Editing a nanobody against a PemK-like protein

The starting design is a 112-residue nanobody that sits across strands and neighboring loops of a PemK-like protein from Candidatus Wolfebacteria, using all three CDRs and part of its framework. The structures here are computed, as are the effects on binding, and none has been tested by experiment.

Target sequence: MSESAGTNTLGHLTKGNVIFWSGFEFYETGEKKDSLFLILTDVQNNCVLAIRATTKTEYFEKPSKIVKEFLLIQKGEEVVLPRKCVIDLNRIRELSVKKLKESWGKEIKKAGSVSDKTIHAIDKLVNSSKTIRRDWMRWILNSA

Starting nanobody: EVQLVESGGGLVQAGGSLRLSCVASGIDIDDNFMAWYRQPPGNERDWVATIIFNWIEQADSVKGRFTVSRDNAKNTLYLQMNSLEPEDTATYYCWDTTNKIWGQGTLVTVSS

Structure prediction before any mutation:
């Protein structure tokens, strides 16, 4: 059992926290959208793993023989992810703590945390995943 | 220390309106993300609405009737409740999602 050293940026970058990113820019299109990210890990090597919650849920709700690794969150199920959304385990991103610190309090702010129910659901999906890198699986599952 | 104090509850006839206030101290509400909840008598707390920066989402049961706003100069979050129904009877709470802090609640009773 370890105690967090601070209440600053590092204390906000822990598993289960949600951050708001104003004007997050998609690499592929250059499009900017205000976005909510679920943090999946504690900090390791100046990075965290995170997933942007997507409200484009239609693809994920269709029946498919292709294994889709995701969590659907219904409207109002998580106060910090209030719209119906998907946490897509095929879209895990590695975020630099240095870059997050540079924008903290400006474009990036802590929105809050998801419930333990959601964290446990994510862990179950990660533990059974066929597509996530094994080192990322260990990092997520060993984060508290 | 962070404190949230709700006010503005009371008895109102169905079809009426009320405005609830949540005054914050120890935080700047413009920098924090806030929510409204309500607890009907004998029931659990139900989510009403969330405001994250300039983005607002609300429960389907209150959509179109309730409006969330804030006044940064007064460090106050508002819930404007219109077209009230007896089913809206509850204790209303504000919640700081960032710091996980509840207010004490304010009772709204809607009579038919």
């Amino acid at each position: 059992m370890s105690e967090s050293a601070g209440t600053n940026t590092l204390g906000h970058l822990t598993k289960g926290n949600v951050i708001f990113w104003s004007g997050f820019e998609f690499y592929e299109t250059g499009e900017k959208k205000d976005s909510l990210f679920l943090i999946l890990t504690d900090v390791q090597n100046n990075c965290v793993l995170a997933i942007r919650a997507t409200t484009k849920t239609e693809y994920f709700e269709k029946p498919s023989k292709i294994v889709k690794e995701f969590l659907l969150i219904q409207k109002g199920e998580e106060v910090v992810l209030p719209r119906k959304c998907v946490i897509d385990l095929n879209r895990i991103r590695e975020l630099s703590v240095k870059k997050l610190k540079e924008s903290w309090g400006k474009e990036i702010k802590k929105a809050g945390s998801v419930s333990d129910k959601t964290i446990h659901a994510i862990d179950k999906l990660v533990n059974s995943s066929k597509t996530i890198r094994r080192d990322w699986m260990r990092w997520i599952l060993n984060s508290a | 220390e962070v404190q949230l104090v709700e006010s503005g509850g009371g008895l109102v006839q169905a079809g009426g309106s009320l405005r609830l206030s949540c005054v914050a101290s120890g935080i700047d509400i413009d920098d924090n993300f806030m929510a409204w909840y309500r607890q009907p008598p004998g029931n659990e707390r139900d989510w009403v609405a969330t405001i994250i920066f300039n983005w607002i989402e609300q429960a389907d049961s209150v959509k179109g009737r309730f409006t969330v706003s804030r006044d940064n100069a007064k460090n106050t979050l508002y819930l404007q409740m219109n077209s009230l129904e007896p089913e809206d009877t509850a204790t209303y709470y504000c919640w700081d999602t960032t710091n996980k802090i509840w207010g004490q609640g304010t009772l709204v009773t809607v009579s038919s």

Numbering runs sequentially along each chain, not by an antibody scheme. The binder's F33, I52 and F53 gather around target F20, while its Y37, W95 and T97 meet target V79. Beside these nonpolar contacts, binder D31 pairs with target K109, and binder E57 with target K75 and R83. Each variant is made from, and compared with, the best design so far, the incumbent.

The first variant combines E57D in CDR2 with T97V in CDR3. Besides its salt bridges, E57 touches target P82, while T97 lies against target V79 and V80 and hydrogen-bonds to the backbone of A111. The pair is expected to hurt badly. No reliable pose emerges, so contacts cannot explain why.

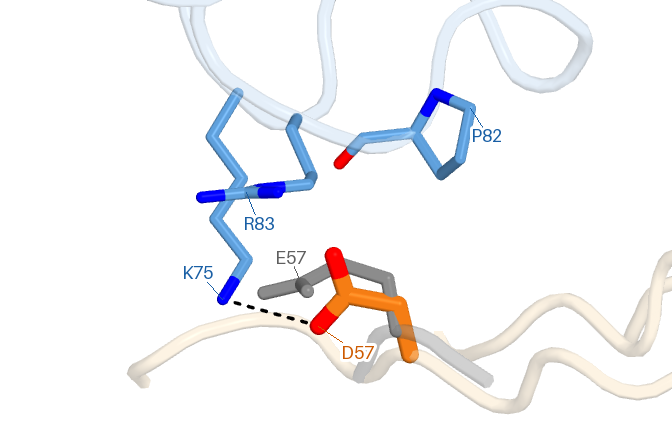
E57D beside target K75, P82 and R83, with the old side chain gray, the new one orange and target residues blue. The close-ups each come from a single predicted structure, whose polar contacts are dashed; the text counts only contacts that most of the models share.

Next come D30T, F33W and W95V. D30 grazes target K109, F33 sits among target F20 and K109 through A111, and W95 rests on target V79. These too are expected to hurt greatly, and the binder's placement becomes uncertain. Tryptophan may be too bulky at 33, but its effect is not isolated.

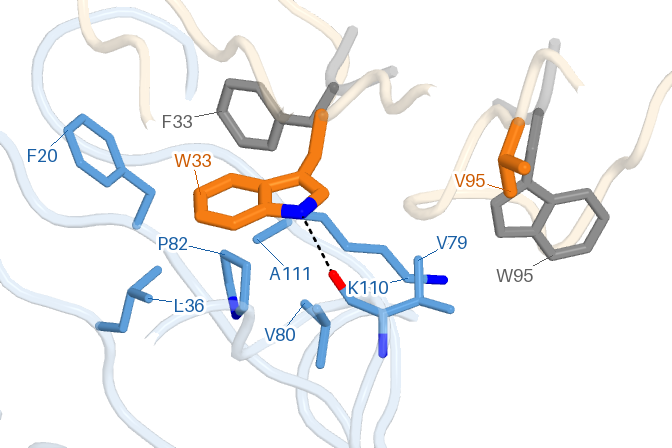
F33W and W95V among target F20, L36, V79, V80 and A111.

Another variant makes F33M, T97V and K100R. F33 and T97 have the contacts just described, and K100 only brushes target S113. The combination is expected to help and becomes the incumbent. The pose shifts: M33 meets target V80 and A111, V97 stays on target V79 and V80 without threonine's hydrogen bond, and R100 hydrogen-bonds to target S113 at both side chain and backbone. The backbone of binder D30 now bonds to target K109, while binder D31 loses its salt bridge and T50 its bond to target V79. Flexible methionine and nonpolar valine may let the surfaces settle together, though no single edit can take the credit.

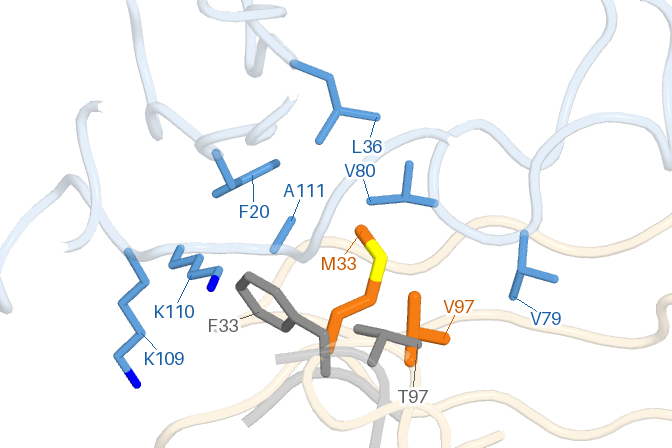
F33M and T97V near target F20, V79, V80 and A111.

In CDR1, D31P replaces an aspartate now only skimming target K109 and K110. It is expected to hurt. Proline does lie against K109, but binder F53 loses target I108, and binder R100 loses its bond to the side chain of target S113. The ring may constrain this version of the loop enough to disturb distant contacts.

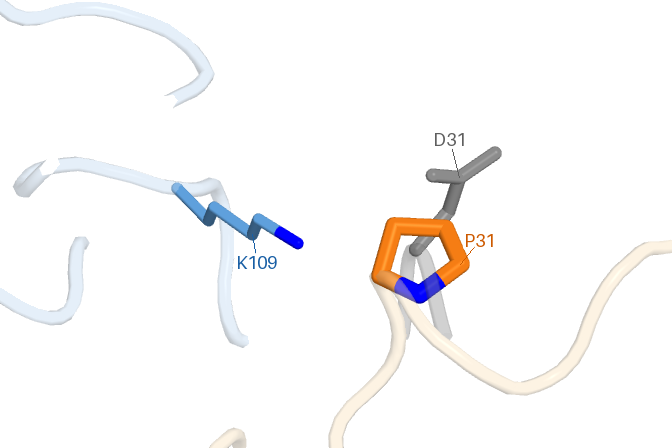
D31P next to target K109.

F53M and W55R change two CDR2 aromatics, F53 lying along target F20 and K106 through K109, and W55 against target F20 and D34. Together they are expected to hurt severely, with no dependable pose. Stripping both rings from around F20 while adding a charge is a plausible cause.

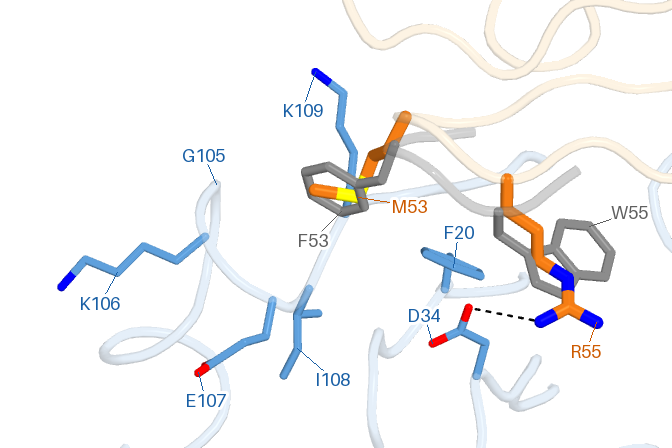
F53M and W55R with target F20, D34 and G105 through K109.

M33K, W55S and E57D follow. M33 contacts target V80 and A111, W55 covers target F20 and D34, and E57 pairs with target R83. The set is expected to hurt a great deal, and no clear binding position is found. Lysine in nonpolar surroundings and the loss of tryptophan's broad face are both suspects.

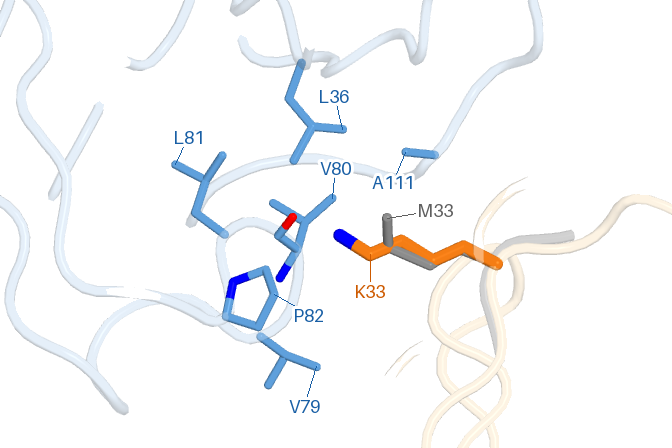
M33K, laid onto the earlier design's pose, among target L36, V80, P82 and A111.

D31S is paired with I52L. D31 lightly touches target K109 and K110, and I52 nestles against target F20 and A111. This variant is expected to hurt sharply and leaves no trustworthy pose. Leucine branches farther from the backbone than isoleucine and may fit poorly, although the serine could also be responsible.

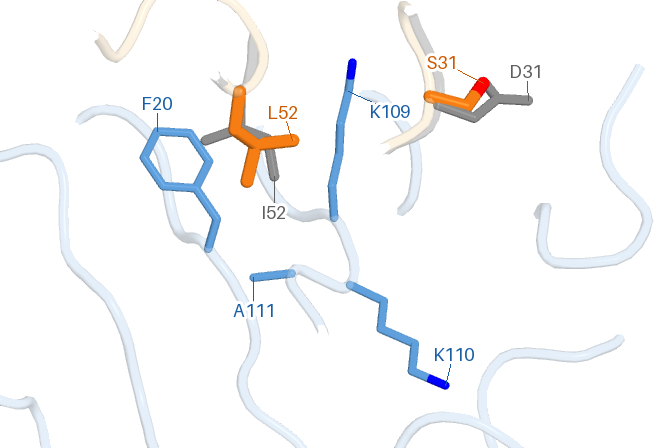
I52L and D31S near target F20, K109, K110 and A111.

E57D is now made alone, shortening the acid that pairs with target R83. It is expected to help and is carried forward. D57 keeps the salt bridge and also rests against the arginine, suggesting that the shorter reach suits the shifted pose. An edit found in poor combinations can still be useful.

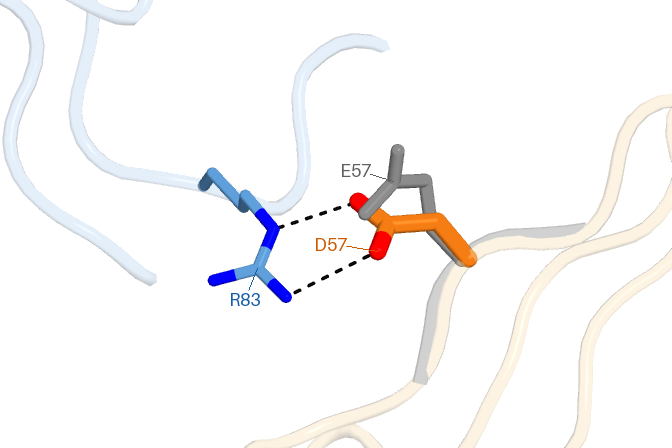
E57D beside target R83.

F53L replaces the ring lying between target F20 and the stretch from G105 to K109. Leucine is expected to help, giving a new incumbent. It retains target F20, E107 and K109, while binder D31 regains its salt bridge to target K109 and binder T98 gains a hydrogen bond to the backbone of target K110. The smaller side chain probably lets neighboring loops seat better.

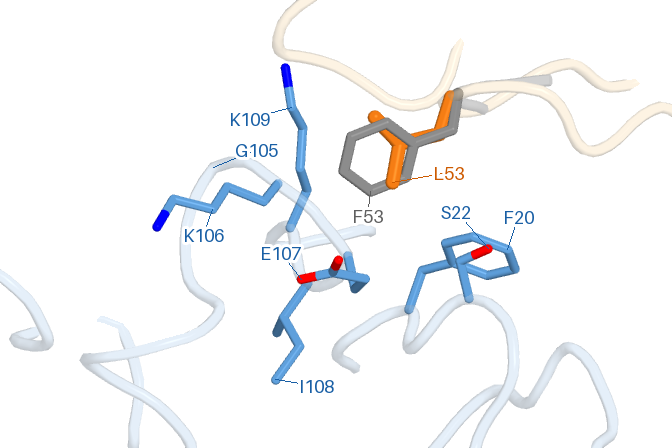
F53L with target F20, S22 and G105 through K109.

The next variant joins D30E with W95S. D30 bonds through its backbone to target K109, and W95 leans on target V79. The edits are expected to help, and both are kept. E30 only grazes K109 and S95 makes no lasting contact, but binder W102, in the framework, now reaches V79. Removing one tryptophan may make room for another, though the two edits are not separated.

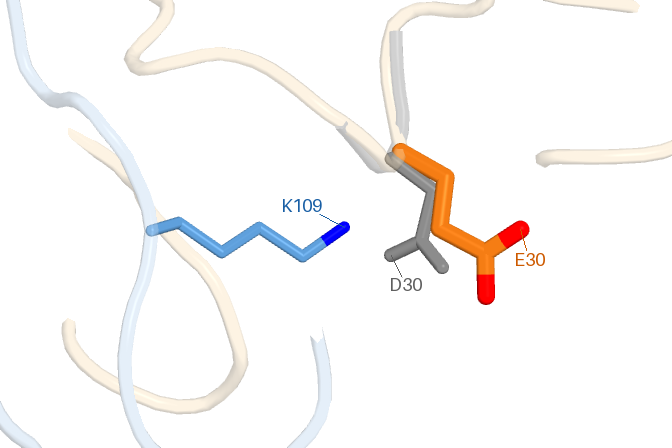
D30E beside target K109.

E30Q, V97L and T98A come together. E30 brushes target K109, V97 contacts target V79 and V80, and T98 lies along target K110 and A111, hydrogen-bonding to their backbone. They are expected to hurt considerably. Q30 remains marginal, L97 keeps only V79, and A98 loses the hydrogen bonds. Binder M33 also leaves target V80, and binder D46 loses its salt bridge to target K75. The missing threonine hydroxyl and the larger leucine may both loosen CDR3.

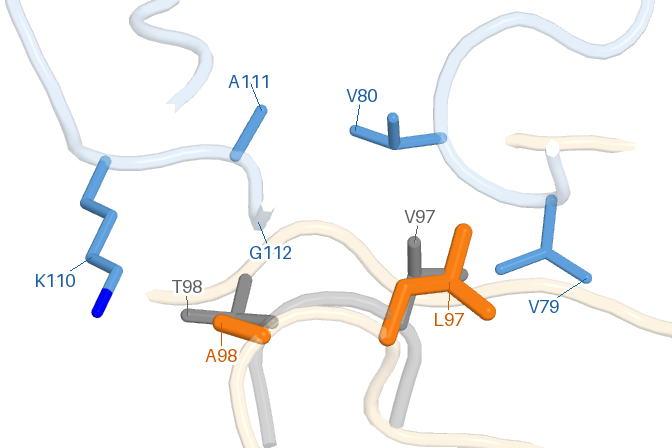
T98A and V97L with target V79, V80 and K110 through G112.

D31P returns, this time replacing an aspartate salt-bridged to target K109. Predicted binding is about unchanged, and the incumbent stays. Proline makes only glancing contact with target K109 and K110, but binder E30 takes over the salt bridge. That neighboring glutamate, absent earlier, may be why proline is tolerated here.

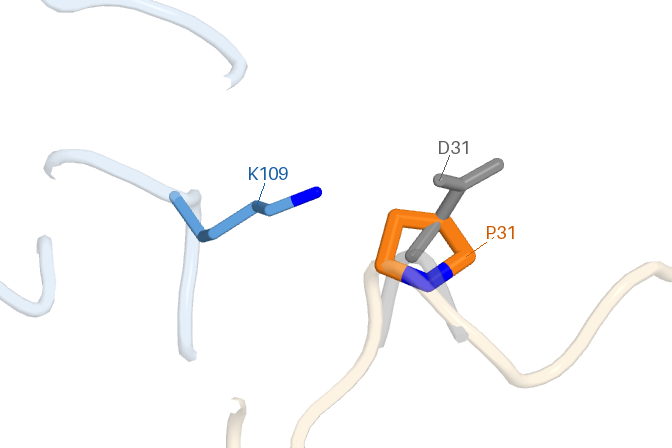
D31P alongside target K109.

D31E lengthens the same partner of target K109. It is expected neither to help nor to hurt, and is not kept. The salt bridge persists, presumably because the flexible lysine accommodates either acid.

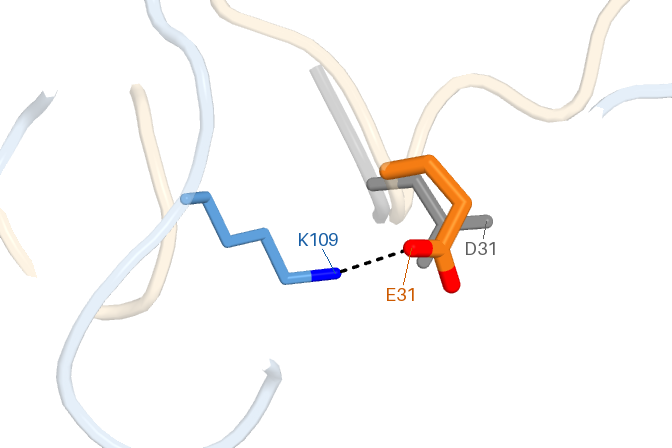
D31E next to target K109.

D57Y puts an aromatic ring in place of the acid paired with target R83. The edit is expected to hurt badly. Tyrosine finds no stable contact, binder M33 loses target L36, and binder T98 loses its bond to the backbone of target K110. Lost charge and added bulk seem to unsettle the wider interface.

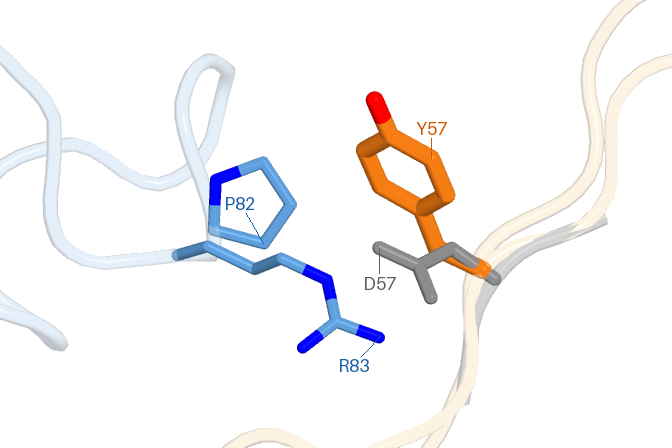
D57Y near target P82 and R83.

L53I, D57A and R100L are then combined. L53 touches target F20, E107 and K109, D57 pairs with target R83, and R100 hydrogen-bonds to target S113 and V114. This set is expected to hurt. I53 keeps leucine's partners, but A57 scarcely reaches R83 and L100 has no consistent contact. Binder D60 also loses its salt bridge to R83, and binder W102 leaves target V79. Weakened pairing with R83 is a likely contributor.

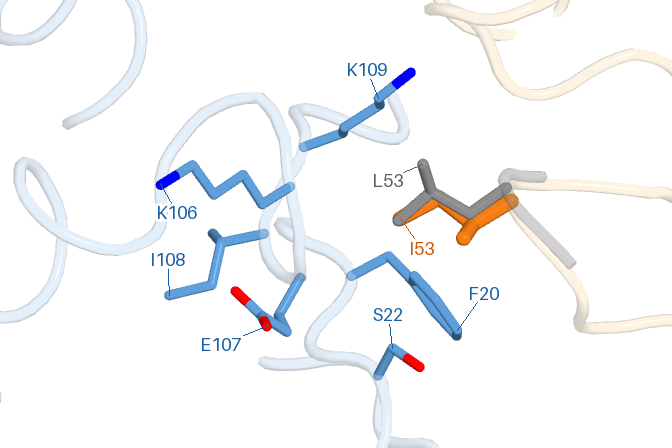
L53I among target F20, S22 and K106 through K109.

L53I alone changes the branching of the side chain against target F20, E107 and K109. Little change in binding is expected, so leucine stays. Isoleucine holds those contacts and adds target I108, which points to the edits at 57 and 100 for the preceding loss.

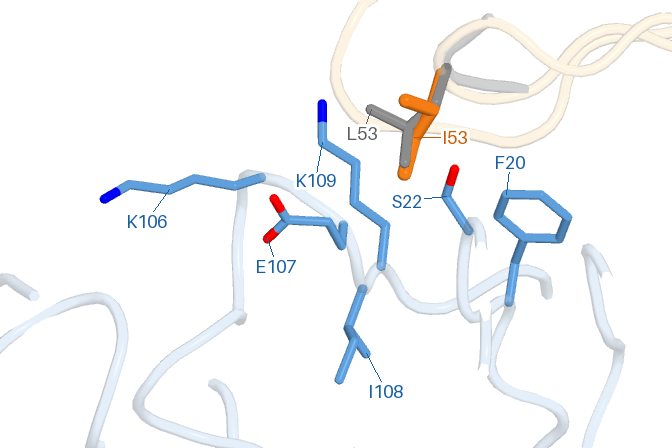
L53I with target F20, E107, I108 and K109.

R100P removes the arginine bonded to target S113 and the backbone of V114. It is expected to make little difference, and the incumbent stands. Proline has no sustained target contact, so those hydrogen bonds appear dispensable, perhaps because water serves as well. This strengthens the suspicion against D57A without proving it.

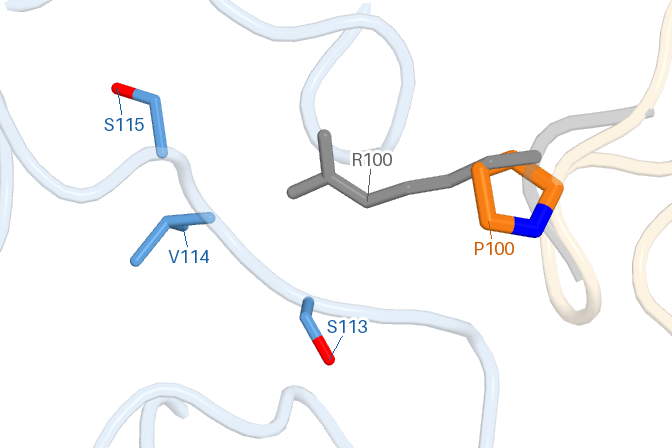
R100P beside target S113, V114 and S115.

The best design overall carries D30E, F33M, F53L, E57D, W95S, T97V and K100R. Together these are expected to help greatly relative to the start, and the interface is predicted with confidence.

Final nanobody: EVQLVESGGGLVQAGGSLRLSCVASGIDIEDNMMAWYRQPPGNERDWVATIILNWIDQADSVKGRFTVSRDNAKNTLYLQMNSLEPEDTATYYCSDVTNRIWGQGTLVTVSS

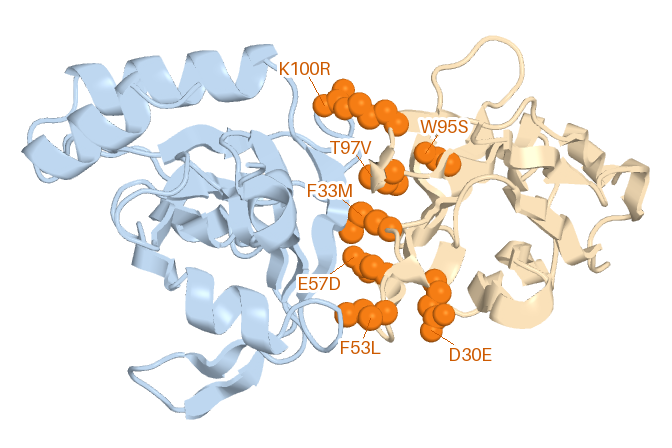
The final complex, with the target pale blue, the binder pale orange and side chains that differ from the start as orange spheres.

The predictions favor a binder that covers the target's nonpolar surface at F20, L36, V79, V80 and A111 with well-fitted side chains: methionine at 33, isoleucine at 52, leucine or isoleucine at 53, tryptophan at 55 and valine at 97, supported by framework Y37 and W102. Of these positions, only 53 is tested alone. They also favor a short acid at binder 57, joining D60 at target R83, and threonine at binder 98 to hydrogen-bond with the backbone of target K110 and A111.

There is more latitude at binder 31, where either acid serves and even proline passes when E30 pairs with target K109. Binder 95 can be small, and 100 can do without its hydrogen bonds. The predictions argue most directly against trading the acid at 57 for a bulky neutral ring. From combined edits, they also caution against charge or great bulk at 33, leucine at 52 or 97, and loss of the tryptophan at 55 or the hydroxyl at 98.